The target is an acyl carrier protein from Bacteroidales.

Target sequence: MTNIEKYNQIFAETLNLGLDEVKDAKFKETPLWDSVGHMTLVAALEDAFDVLLEAEDLMAIRSYQGGIDILSKNYEIEF

Starting antibody Fv, with heavy (HC) and light (LC) chains each numbered sequentially: VH: QVQLQQSGPDVVRPGVSVKISCKGSGYTYTIKSMHWVKQSHAKSLEWIGVIDIEDGKTKYNQKFKGKAAITVDKSSSTAYLELARLTSEDSAIYYCASFFLFSAMGYWGQGTSVTVSS VL: DIVLTQSPATLSVTPGDSVSLSCRASQTIYALLHWYQQKSHESPRLLIKYAFISISGIPSRFSGSGSGTDFTLSINSVETEDFGMYFCQQRFSLPLTFGAGTKLELK

In silico complex, binder last:
């Protein structure tokens, strides 16, 4: 799977979204993206991309695009 | 299956140095970082520091600056912990561990006992 | 440094009992806390990451809860293989720190 396909699948599965809905996901606006959903999402991203997010980065992921930006900018993941 | 294999126990006199090795094996992926942890009988686990295997950059617990030096041989996936000017307070079990592998399970070496004997 | 205080220091139980181990942080660490088991003469083993997330290969009788400053590791129906030390560890900030541990032992 490509990196963007892995990313989309994780968002869809963790947040119970269709793949066509993931791009609009936002923390505390998307129903399952609450505090528990957030930690589950971040743990799944760390597992899939073999990264250990700094606490600041972990807390700064608040949208679909925000996660892509942080993973690409700070962790060298190419989408 | 990932394994972290550490060098054997050391019994040394005060004032010398010791160098402990930790080698990753048994898998096809690359370990990205290696942590070192001290466990003394009188204390819980203490984090010493971490090294990035790729670029060799380190971060240390301030308590261990000047005592510990962490290095790596990238080609063999082997990390090293050197402890300088040993005293009886350095007698402990030293572990290497990779937290990065916890997308993959978390791996700890078997531990290396260092005994400083006068 | 963030101090983690574990209680009780020792917990004596009979196999089949259900138990809870406490870890309290000196400041909020959100859910950035891990639990480890260390049996006699063994290396630590990760049980729970991020306060509540299960690790593959760990028996389902182990579970975690909590956030902020108060965290709990629960063991439903303790088995004889569960005796040993249990440590919490925070990764909110460097240096990484561990609690002093709770010893789980046969009554």
């Amino acid at each position: 799977m490509t990196n963007i396909e892995k990313y989309n699948q994780i968002f869809a599965e963790t947040l119970n979204l269709g793949l066509d809905e993931v791009k609009d996901a936002k923390f505390k606006e998307t129903p399952l993206w609450d505090s528990v959903g957030h930690m589950t999402l971040v743990a799944a991203l760390e597992d899939a991309f073999d990264v250990l997010l700094e606490a600041e980065d972990l807390m700064a992921i608040r949208s679909y695009q925000g996660g892509i930006d942080i993973l690409s900018k700070n962790y060298e993941i190419e989408f | 299956q990932v394994q972290l294999q550490q060098s054997g126990p050391d019994v040394v006199r005060p004032g010398v140095s010791v160098k402990i090795s930790c080698k990753g094996s048994g898998y096809t992926y690359t370990i990205k970082s290696m942590h070192w942890v001290k466990q003394s009988h009188a204390k819980s686990l203490e984090w010493i520091g971490v090294i990035d295997i790729e670029d060799g950059k380190t971060k240390y617990n301030q308590k261990f600056k000047g005592k510990a030096a962490i290095t790596v041989d990238k080609s063999s996936s082997t990390a090293y912990l050197e402890l300088a000017r040993l005293t009886s307070e350095d007698s402990a079990i030293y572990y290497c561990a990779s937290f990065f592998l916890f997308s993959a399970m978390g791996y700890w070496g078997q531990g290396t006992s260092v005994t400083v004997s006068s | 440094d963030i101090v983690l205080t574990q209680s009780p220091a020792t917990l004596s139980v009979t196999p089949g009992d259900s138990v809870s181990l406490s870890c309290r942080a000196s400041q909020t660490i959100y859910a950035l806390l891990h639990w480890y088991q260390q049996k006699s003469h063994e290396s630590p083993r990760l049980l729970i990451k991020y306060a509540f997330i299960s690790i593959s290969g760990i028996p389902s009788r182990f579970s975690g809860s909590g956030s902020g400053t108060d965290f709990t590791l629960s063991i439903n129906s303790v088995e004889t293989e569960d005796f040993g030390m249990y440590f919490c560890q925070q990764r909110f900030s460097l240096p990484l720190t561990f609690g002093a541990g709770t010893k789980l032992e046969l009554k």

All structures and outcomes here are computed predictions that no experiment has tested.

## Mutant 1

HC Lys32 hydrogen-bonds to the backbone of target Asp50. LC Tyr50 lies against target Met39, Ala43, Glu46 and Leu58 and hydrogen-bonds to Glu46. What is the expected effect of HC K32R/LC Y50H on binding?

Result: Binding is expected to fall sharply, and the starting design remains the template. No reliable complex emerges. Histidine may be too small to cover tyrosine's patch, though either mutation could be responsible.

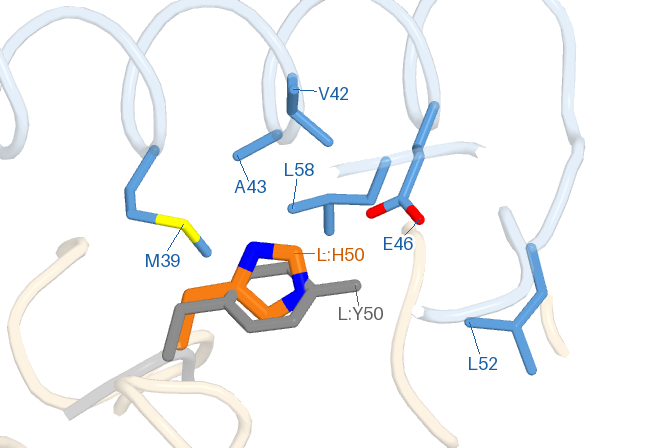
LC Y50H near target Met39, Ala43, Glu46 and Leu58, with the old side chain gray, the new one orange and target residues blue. These views use one predicted model apiece and draw its polar contacts as dashes; some don't hold up in repeat predictions, and the text doesn't count them.

## Mutant 2

LC Tyr30 touches target Met59, LC Phe52 rests on target Val36 and Met39, and LC Ile53 grazes target Met39, Thr40 and Ala43. Does LC Y30G/F52L/I53L tend to improve or spoil binding?

Result: It spoils predicted binding badly, and the model cannot place the antibody with confidence. Removing two aromatic rings probably costs hydrophobic contact.

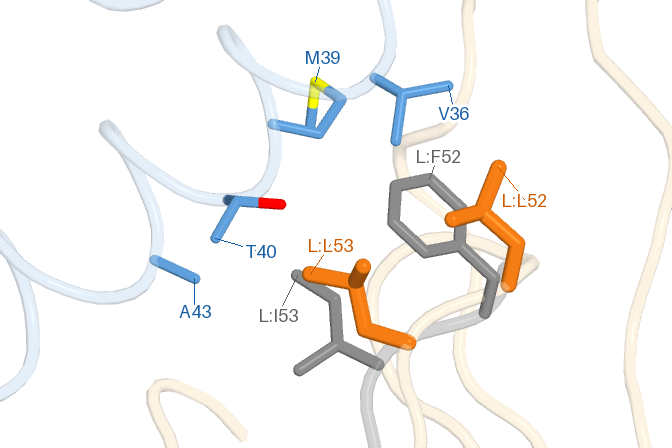
LC F52L/I53L beside target Val36, Met39, Thr40 and Ala43.

## Mutant 3

HC Leu101 in CDR-H3 has no stable contact with the target, while LC Ala31 in CDR-L1 touches target Met39. How does HC L101K/LC A31M bind compared with the template?

Result: It is predicted to bind more tightly and becomes the template. LC Met31 reaches target Ser35 and Val36 as well as Met39, and HC Lys101 brushes target Asp47. Broader packing and a positive charge near an acid may both contribute.

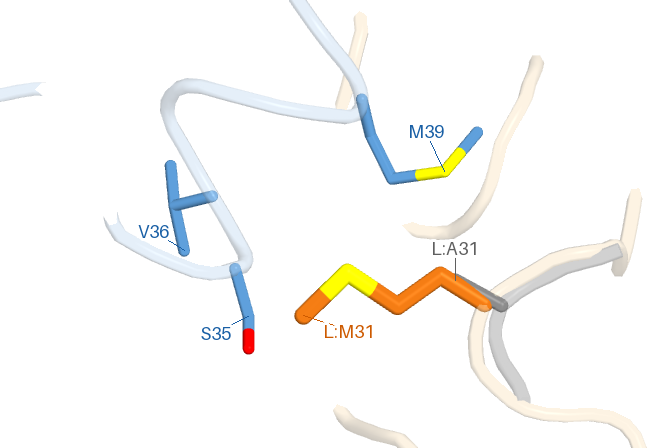
LC A31M beside target Ser35, Val36 and Met39.

## Mutant 4

HC Phe102, also in CDR-H3, makes no lasting contact with the target. Should HC F102H be considered a gain-of-binding mutant?

Result: Yes, it gains predicted binding and is the new template. The histidine only skims target Asp47. A polar ring may suit this acidic neighborhood better, but so faint a contact explains little.

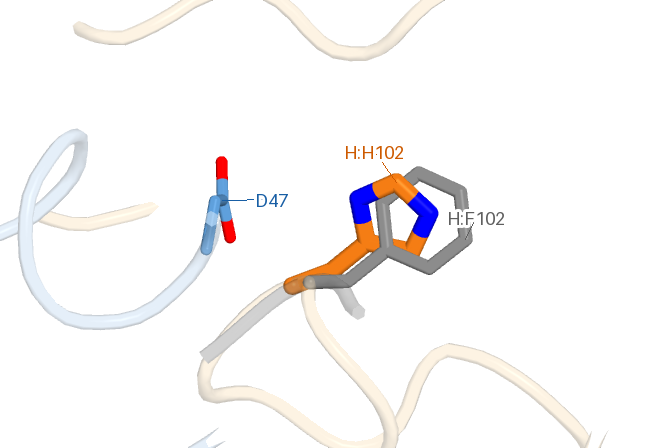
HC F102H near target Asp47.

## Mutant 5

HC Phe99 packs against target Leu52, and LC Leu32 against target Met39, Ala55 and Leu58. What should HC F99R/LC L32I do to binding?

Result: It is expected to diminish binding, so the template stays. HC Arg99 forms a salt bridge with target Asp50 and touches Val51 and Leu52, while LC Ile32 keeps target Ala55 and Leu58 but loses Met39. Placing a charge against hydrophobic residues may cost more than the bridge returns, although neither mutation is tested alone.

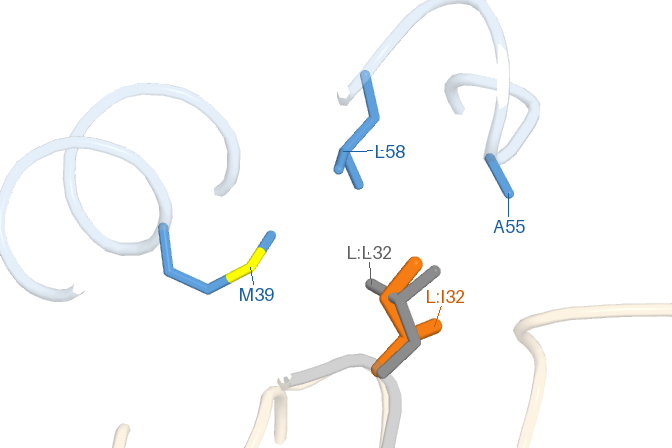
LC L32I with target Met39, Ala55 and Leu58.

## Mutant 6

HC Ser33 has no regular partner on the target, and LC Tyr30 leans on target Met59. Is HC S33D/LC Y30E likely to help or harm binding?

Result: It seems to do neither in the prediction, and is not adopted. HC Asp33 makes no stable contact, while LC Glu30 still meets target Met59, suggesting that this contact needs no aromatic ring.

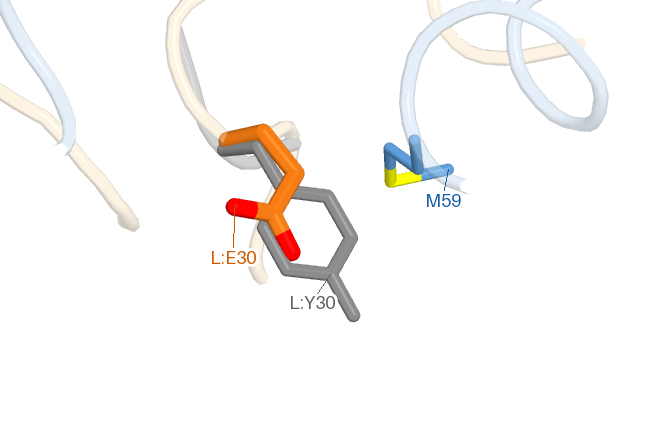
LC Y30E beside target Met59.

## Mutant 7

HC Met105 lies in CDR-H3 without consistently touching the target. How does HC M105L compare with the template?

Result: It is predicted to bind about as the template does, and is set aside. Leucine makes no stable contact either, as fits a conservative swap outside the interface.

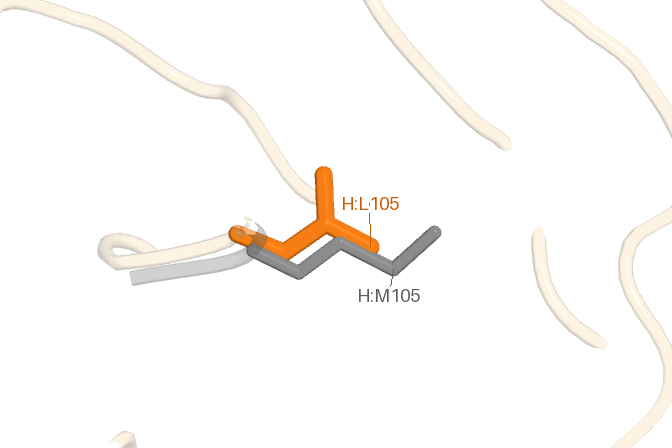
HC M105L, with no target residue close enough to be drawn.

## Mutant 8

LC Arg91 in CDR-L3 lies against target Leu52 and hydrogen-bonds to the backbone of target Leu53. Does LC R91W count as a gain-of-binding mutant?

Result: No, it loses predicted binding and is dropped. Tryptophan still touches target Leu52 but lacks the backbone hydrogen bond, and a salt bridge that the template makes between HC Lys32 and target Asp50 disappears too. A rigid ring probably cannot reproduce arginine's polar reach.

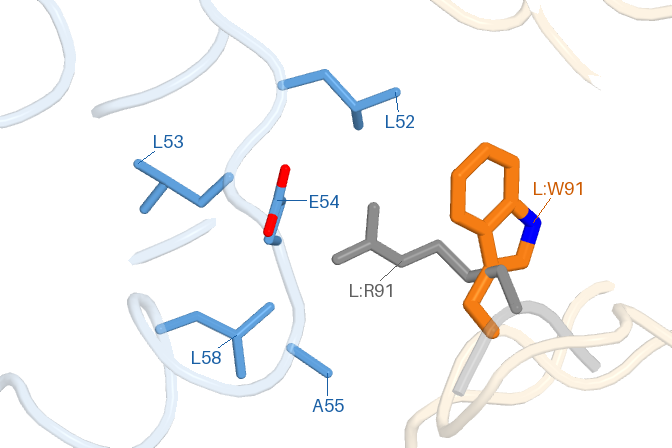
LC R91W near target Leu52, Leu53, Glu54, Ala55 and Leu58.

## Mutant 9

HC Lys32 holds target Asp50 by a salt bridge and a backbone hydrogen bond. LC Tyr50 covers target Met39, Ala43 and Leu58 and hydrogen-bonds to Glu46. What effect is expected from HC K32H/LC Y50I?

Result: Binding is expected to weaken greatly, and the template stands. HC His32 touches and hydrogen-bonds to target Asp50 without a salt bridge, and LC Ile50 retains only target Met39 and Ala43. These losses apparently outweigh a salt bridge gained between HC Lys59 and target Glu54.

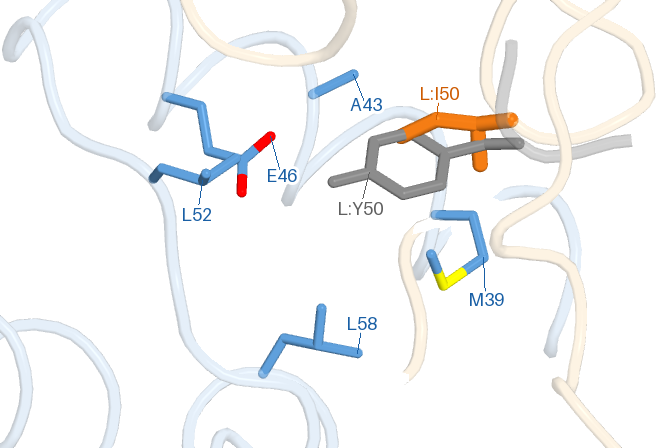
LC Y50I with target Met39, Ala43, Glu46, Leu52 and Leu58.

## Mutant 10

LC Tyr50 in CDR-L2 combines packing on the target's helices with its hydrogen bond to target Glu46. Does LC Y50W improve or spoil binding?

Result: It severely spoils predicted binding, leaving no dependable model of the complex. This single mutation suggests that aromatic character is not enough, since tryptophan is bulkier and lacks tyrosine's hydroxyl.

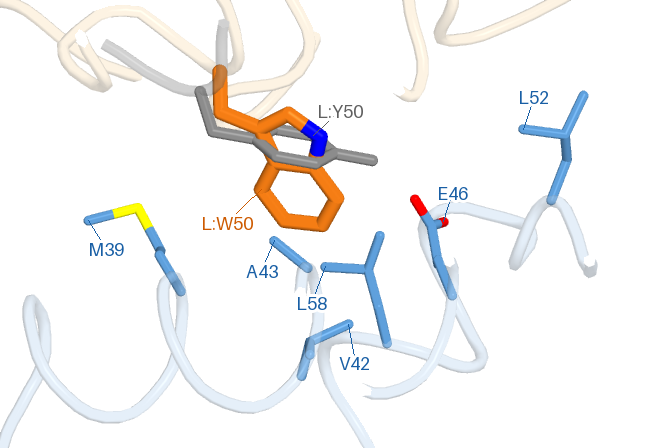
LC Y50W among target Met39, Val42, Ala43, Glu46, Leu52 and Leu58.

## Mutant 11

HC Ser103 in CDR-H3 hydrogen-bonds to target Glu46. How does HC S103G bind relative to the template?

Result: It binds more weakly in the model and is not kept. Glycine makes only glancing contact with target Glu46 and Leu52. The missing hydroxyl or a more flexible loop could account for the decline.

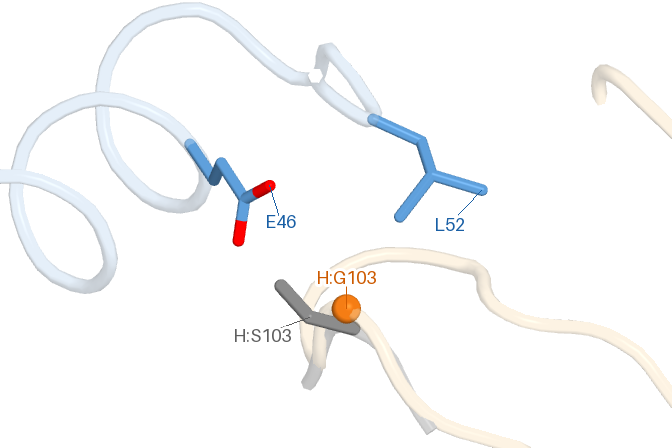
HC S103G near target Glu46 and Leu52.

## Mutant 12

HC Lys32 pairs with target Asp50, while LC Arg91 touches target Leu52 and bonds to the Leu53 backbone. Is HC K32N/LC R91K a gain-of-binding mutant?

Result: No, it loses much of its predicted binding and is discarded. HC Asn32 has no stable target contact, and LC Lys91 keeps the backbone bond but leaves target Leu52. Asparagine's shorter, neutral side chain and the lost packing may both matter.

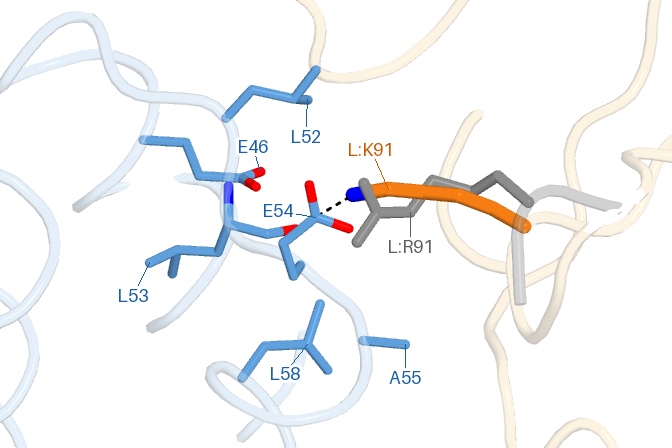
LC R91K near target Glu46, Leu52, Leu53, Ala55 and Leu58.

## Mutant 13

HC Lys32 binds target Asp50, LC Leu32 touches target Met39, Ala55 and Leu58, and LC Arg91 engages target Leu52 and Leu53. What is HC K32Y/LC L32V/R91L expected to do?

Result: It is expected to diminish binding greatly, and no convincing complex forms. The mutant removes two positive charges facing an acidic target and shortens a packing side chain, any of which could contribute.

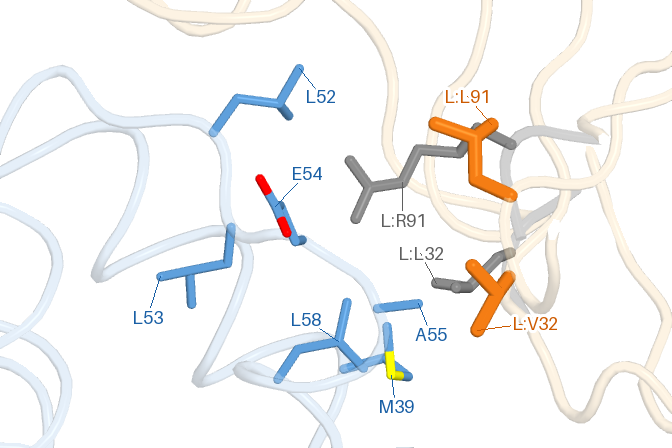
LC L32V/R91L with target Met39, Leu52, Leu53, Ala55 and Leu58.

## Mutant 14

HC Lys101 sits at the fringe of target Asp47 and Asp50, and LC Leu32 contacts target Met39, Ala55 and Leu58. Does HC K101S/LC L32M tend to help or hurt binding?

Result: It hurts predicted binding badly, and the template is unchanged. HC Ser101 grazes target Glu46 and Asp47, while LC Met32 keeps target Ala55 and Leu58 but loses Met39. The missing charge may matter, but these modest contact changes hardly explain so large a drop.

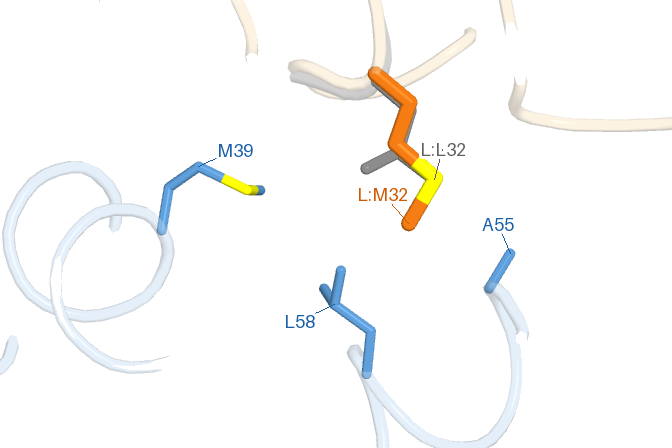
LC L32M with target Met39, Ala55 and Leu58.

## Mutant 15

HC Lys32 in CDR-H1 engages both the carboxylate and the backbone of target Asp50. How does HC K32L bind compared with the template?

Result: It is predicted to bind more weakly and is passed over. Leucine scarcely reaches target Asp50 and can form neither polar interaction. Tested alone, this mutation points to the value of lysine's charged tip.

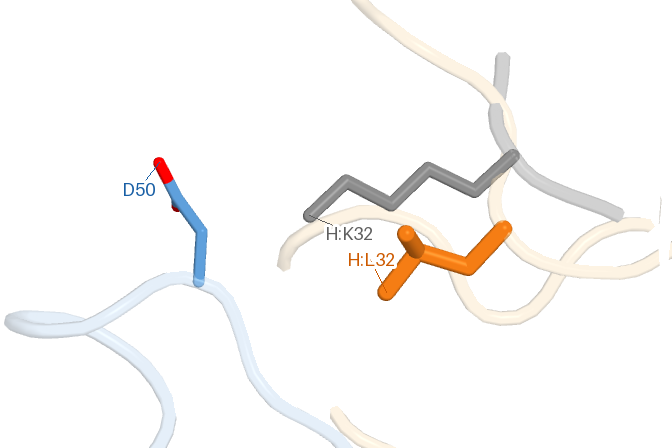
HC K32L beside target Asp50.

## Mutant 16

LC Tyr50 spans target Met39, Ala43, Glu46 and Leu58, and LC Phe92 rests on target Met59. Should LC Y50R/F92W be considered a gain-of-binding mutant?

Result: No, predicted binding falls steeply and the antibody's placement becomes uncertain. Arginine could in principle pair with target Glu46, but probably suits the surrounding hydrophobic patch poorly. The larger ring at LC 92 may add to the loss.

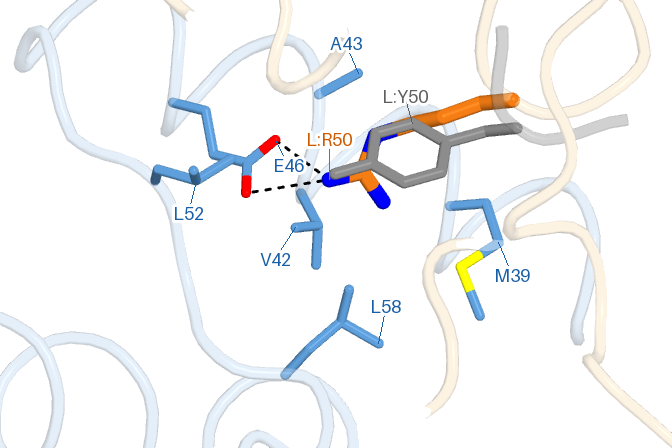
LC Y50R among target Met39, Val42, Ala43, Glu46, Leu52 and Leu58.

## Mutant 17

HC Lys101 makes only light contact with target Asp47 and Asp50. What is the expected effect of HC K101L, which restores the starting residue?

Result: It is expected to diminish binding, so lysine stays. Leucine brushes the same acids and HC Phe100 gains contact with target Asp50, but HC Lys32 loses its salt bridge there. Lysine at HC 101 thus appears useful in itself, perhaps through longer-range attraction or by supporting that bridge.

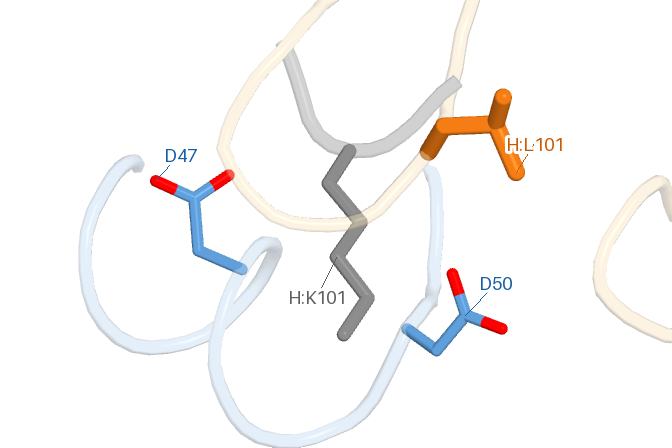
HC K101L near target Asp47 and Asp50.

## Mutant 18

HC Ala104 has no stable target contact, LC Tyr30 touches target Met59, and LC Leu32 meets target Met39, Ala55 and Leu58. Does HC A104L/LC Y30E/L32I improve or spoil binding?

Result: It improves predicted binding and becomes the template. HC Leu104 now packs against target Leu52, and HC Phe99 gains target Val51, although HC Ser103 loses its hydrogen bond to target Glu46. LC Glu30 keeps target Met59, and LC Ile32 keeps Ala55 and Leu58 but not Met39. Fuller hydrophobic cover around target Leu52 is a plausible cause, but no mutant tests HC A104L alone.

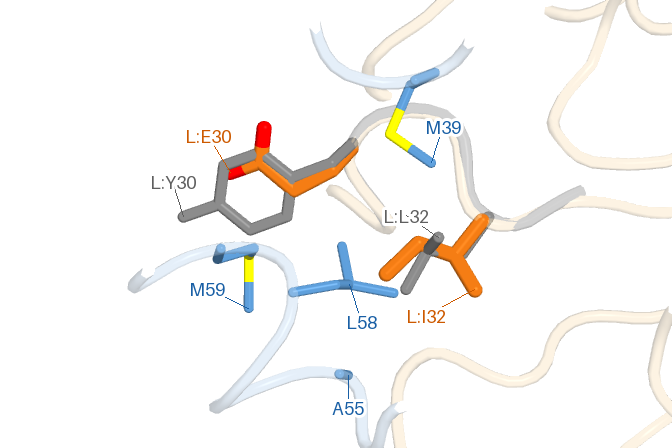
LC Y30E/L32I with target Met39, Ala55, Leu58 and Met59.

## What the target favors

Mutant 18 is the best design overall, carrying HC L101K/F102H/A104L and LC Y30E/A31M/L32I. Its interface is modelled with confidence, and it is predicted to bind far better than the starting antibody.

Final sequence: VH: QVQLQQSGPDVVRPGVSVKISCKGSGYTYTIKSMHWVKQSHAKSLEWIGVIDIEDGKTKYNQKFKGKAAITVDKSSSTAYLELARLTSEDSAIYYCASFFKHSLMGYWGQGTSVTVSS VL: DIVLTQSPATLSVTPGDSVSLSCRASQTIEMILHWYQQKSHESPRLLIKYAFISISGIPSRFSGSGSGTDFTLSINSVETEDFGMYFCQQRFSLPLTFGAGTKLELK

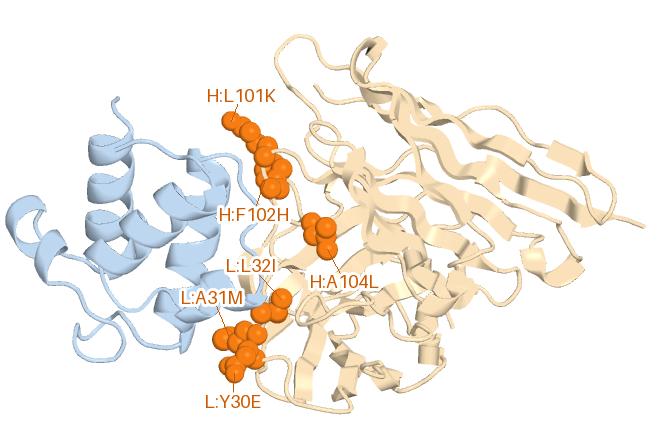
The whole final complex, with the target pale blue, the antibody pale orange and the side chains that differ from the start as orange spheres.

On the target's helices, the predictions favor hydrophobic cover built around LC Tyr50, whose ring packs against target Met39, Ala43 and Leu58 while its hydroxyl bonds to Glu46. Around it, LC Met31 and Phe52 cover the area near target Met39, and an aliphatic residue at LC 32 meets target Ala55 and Leu58. LC Phe92 touches target Met59, as does LC 30, which accepts tyrosine or glutamate.

On the target's loop, they favor hydrophobic HC Phe99 and Leu104 against Leu52, with LC Arg91 both packing there and bonding to the Leu53 backbone. The acidic edge suits positive charge: HC Lys32 pairs with target Asp50, framework LC Lys49 pairs with target Asp47, and HC Lys101 and the polar His102 help from the periphery.

The predictions argue against replacing LC Tyr50, even with another aromatic residue, and against changing HC Lys32 or LC Arg91. They also disfavor removing the charge at HC 101 or placing glycine at HC 103.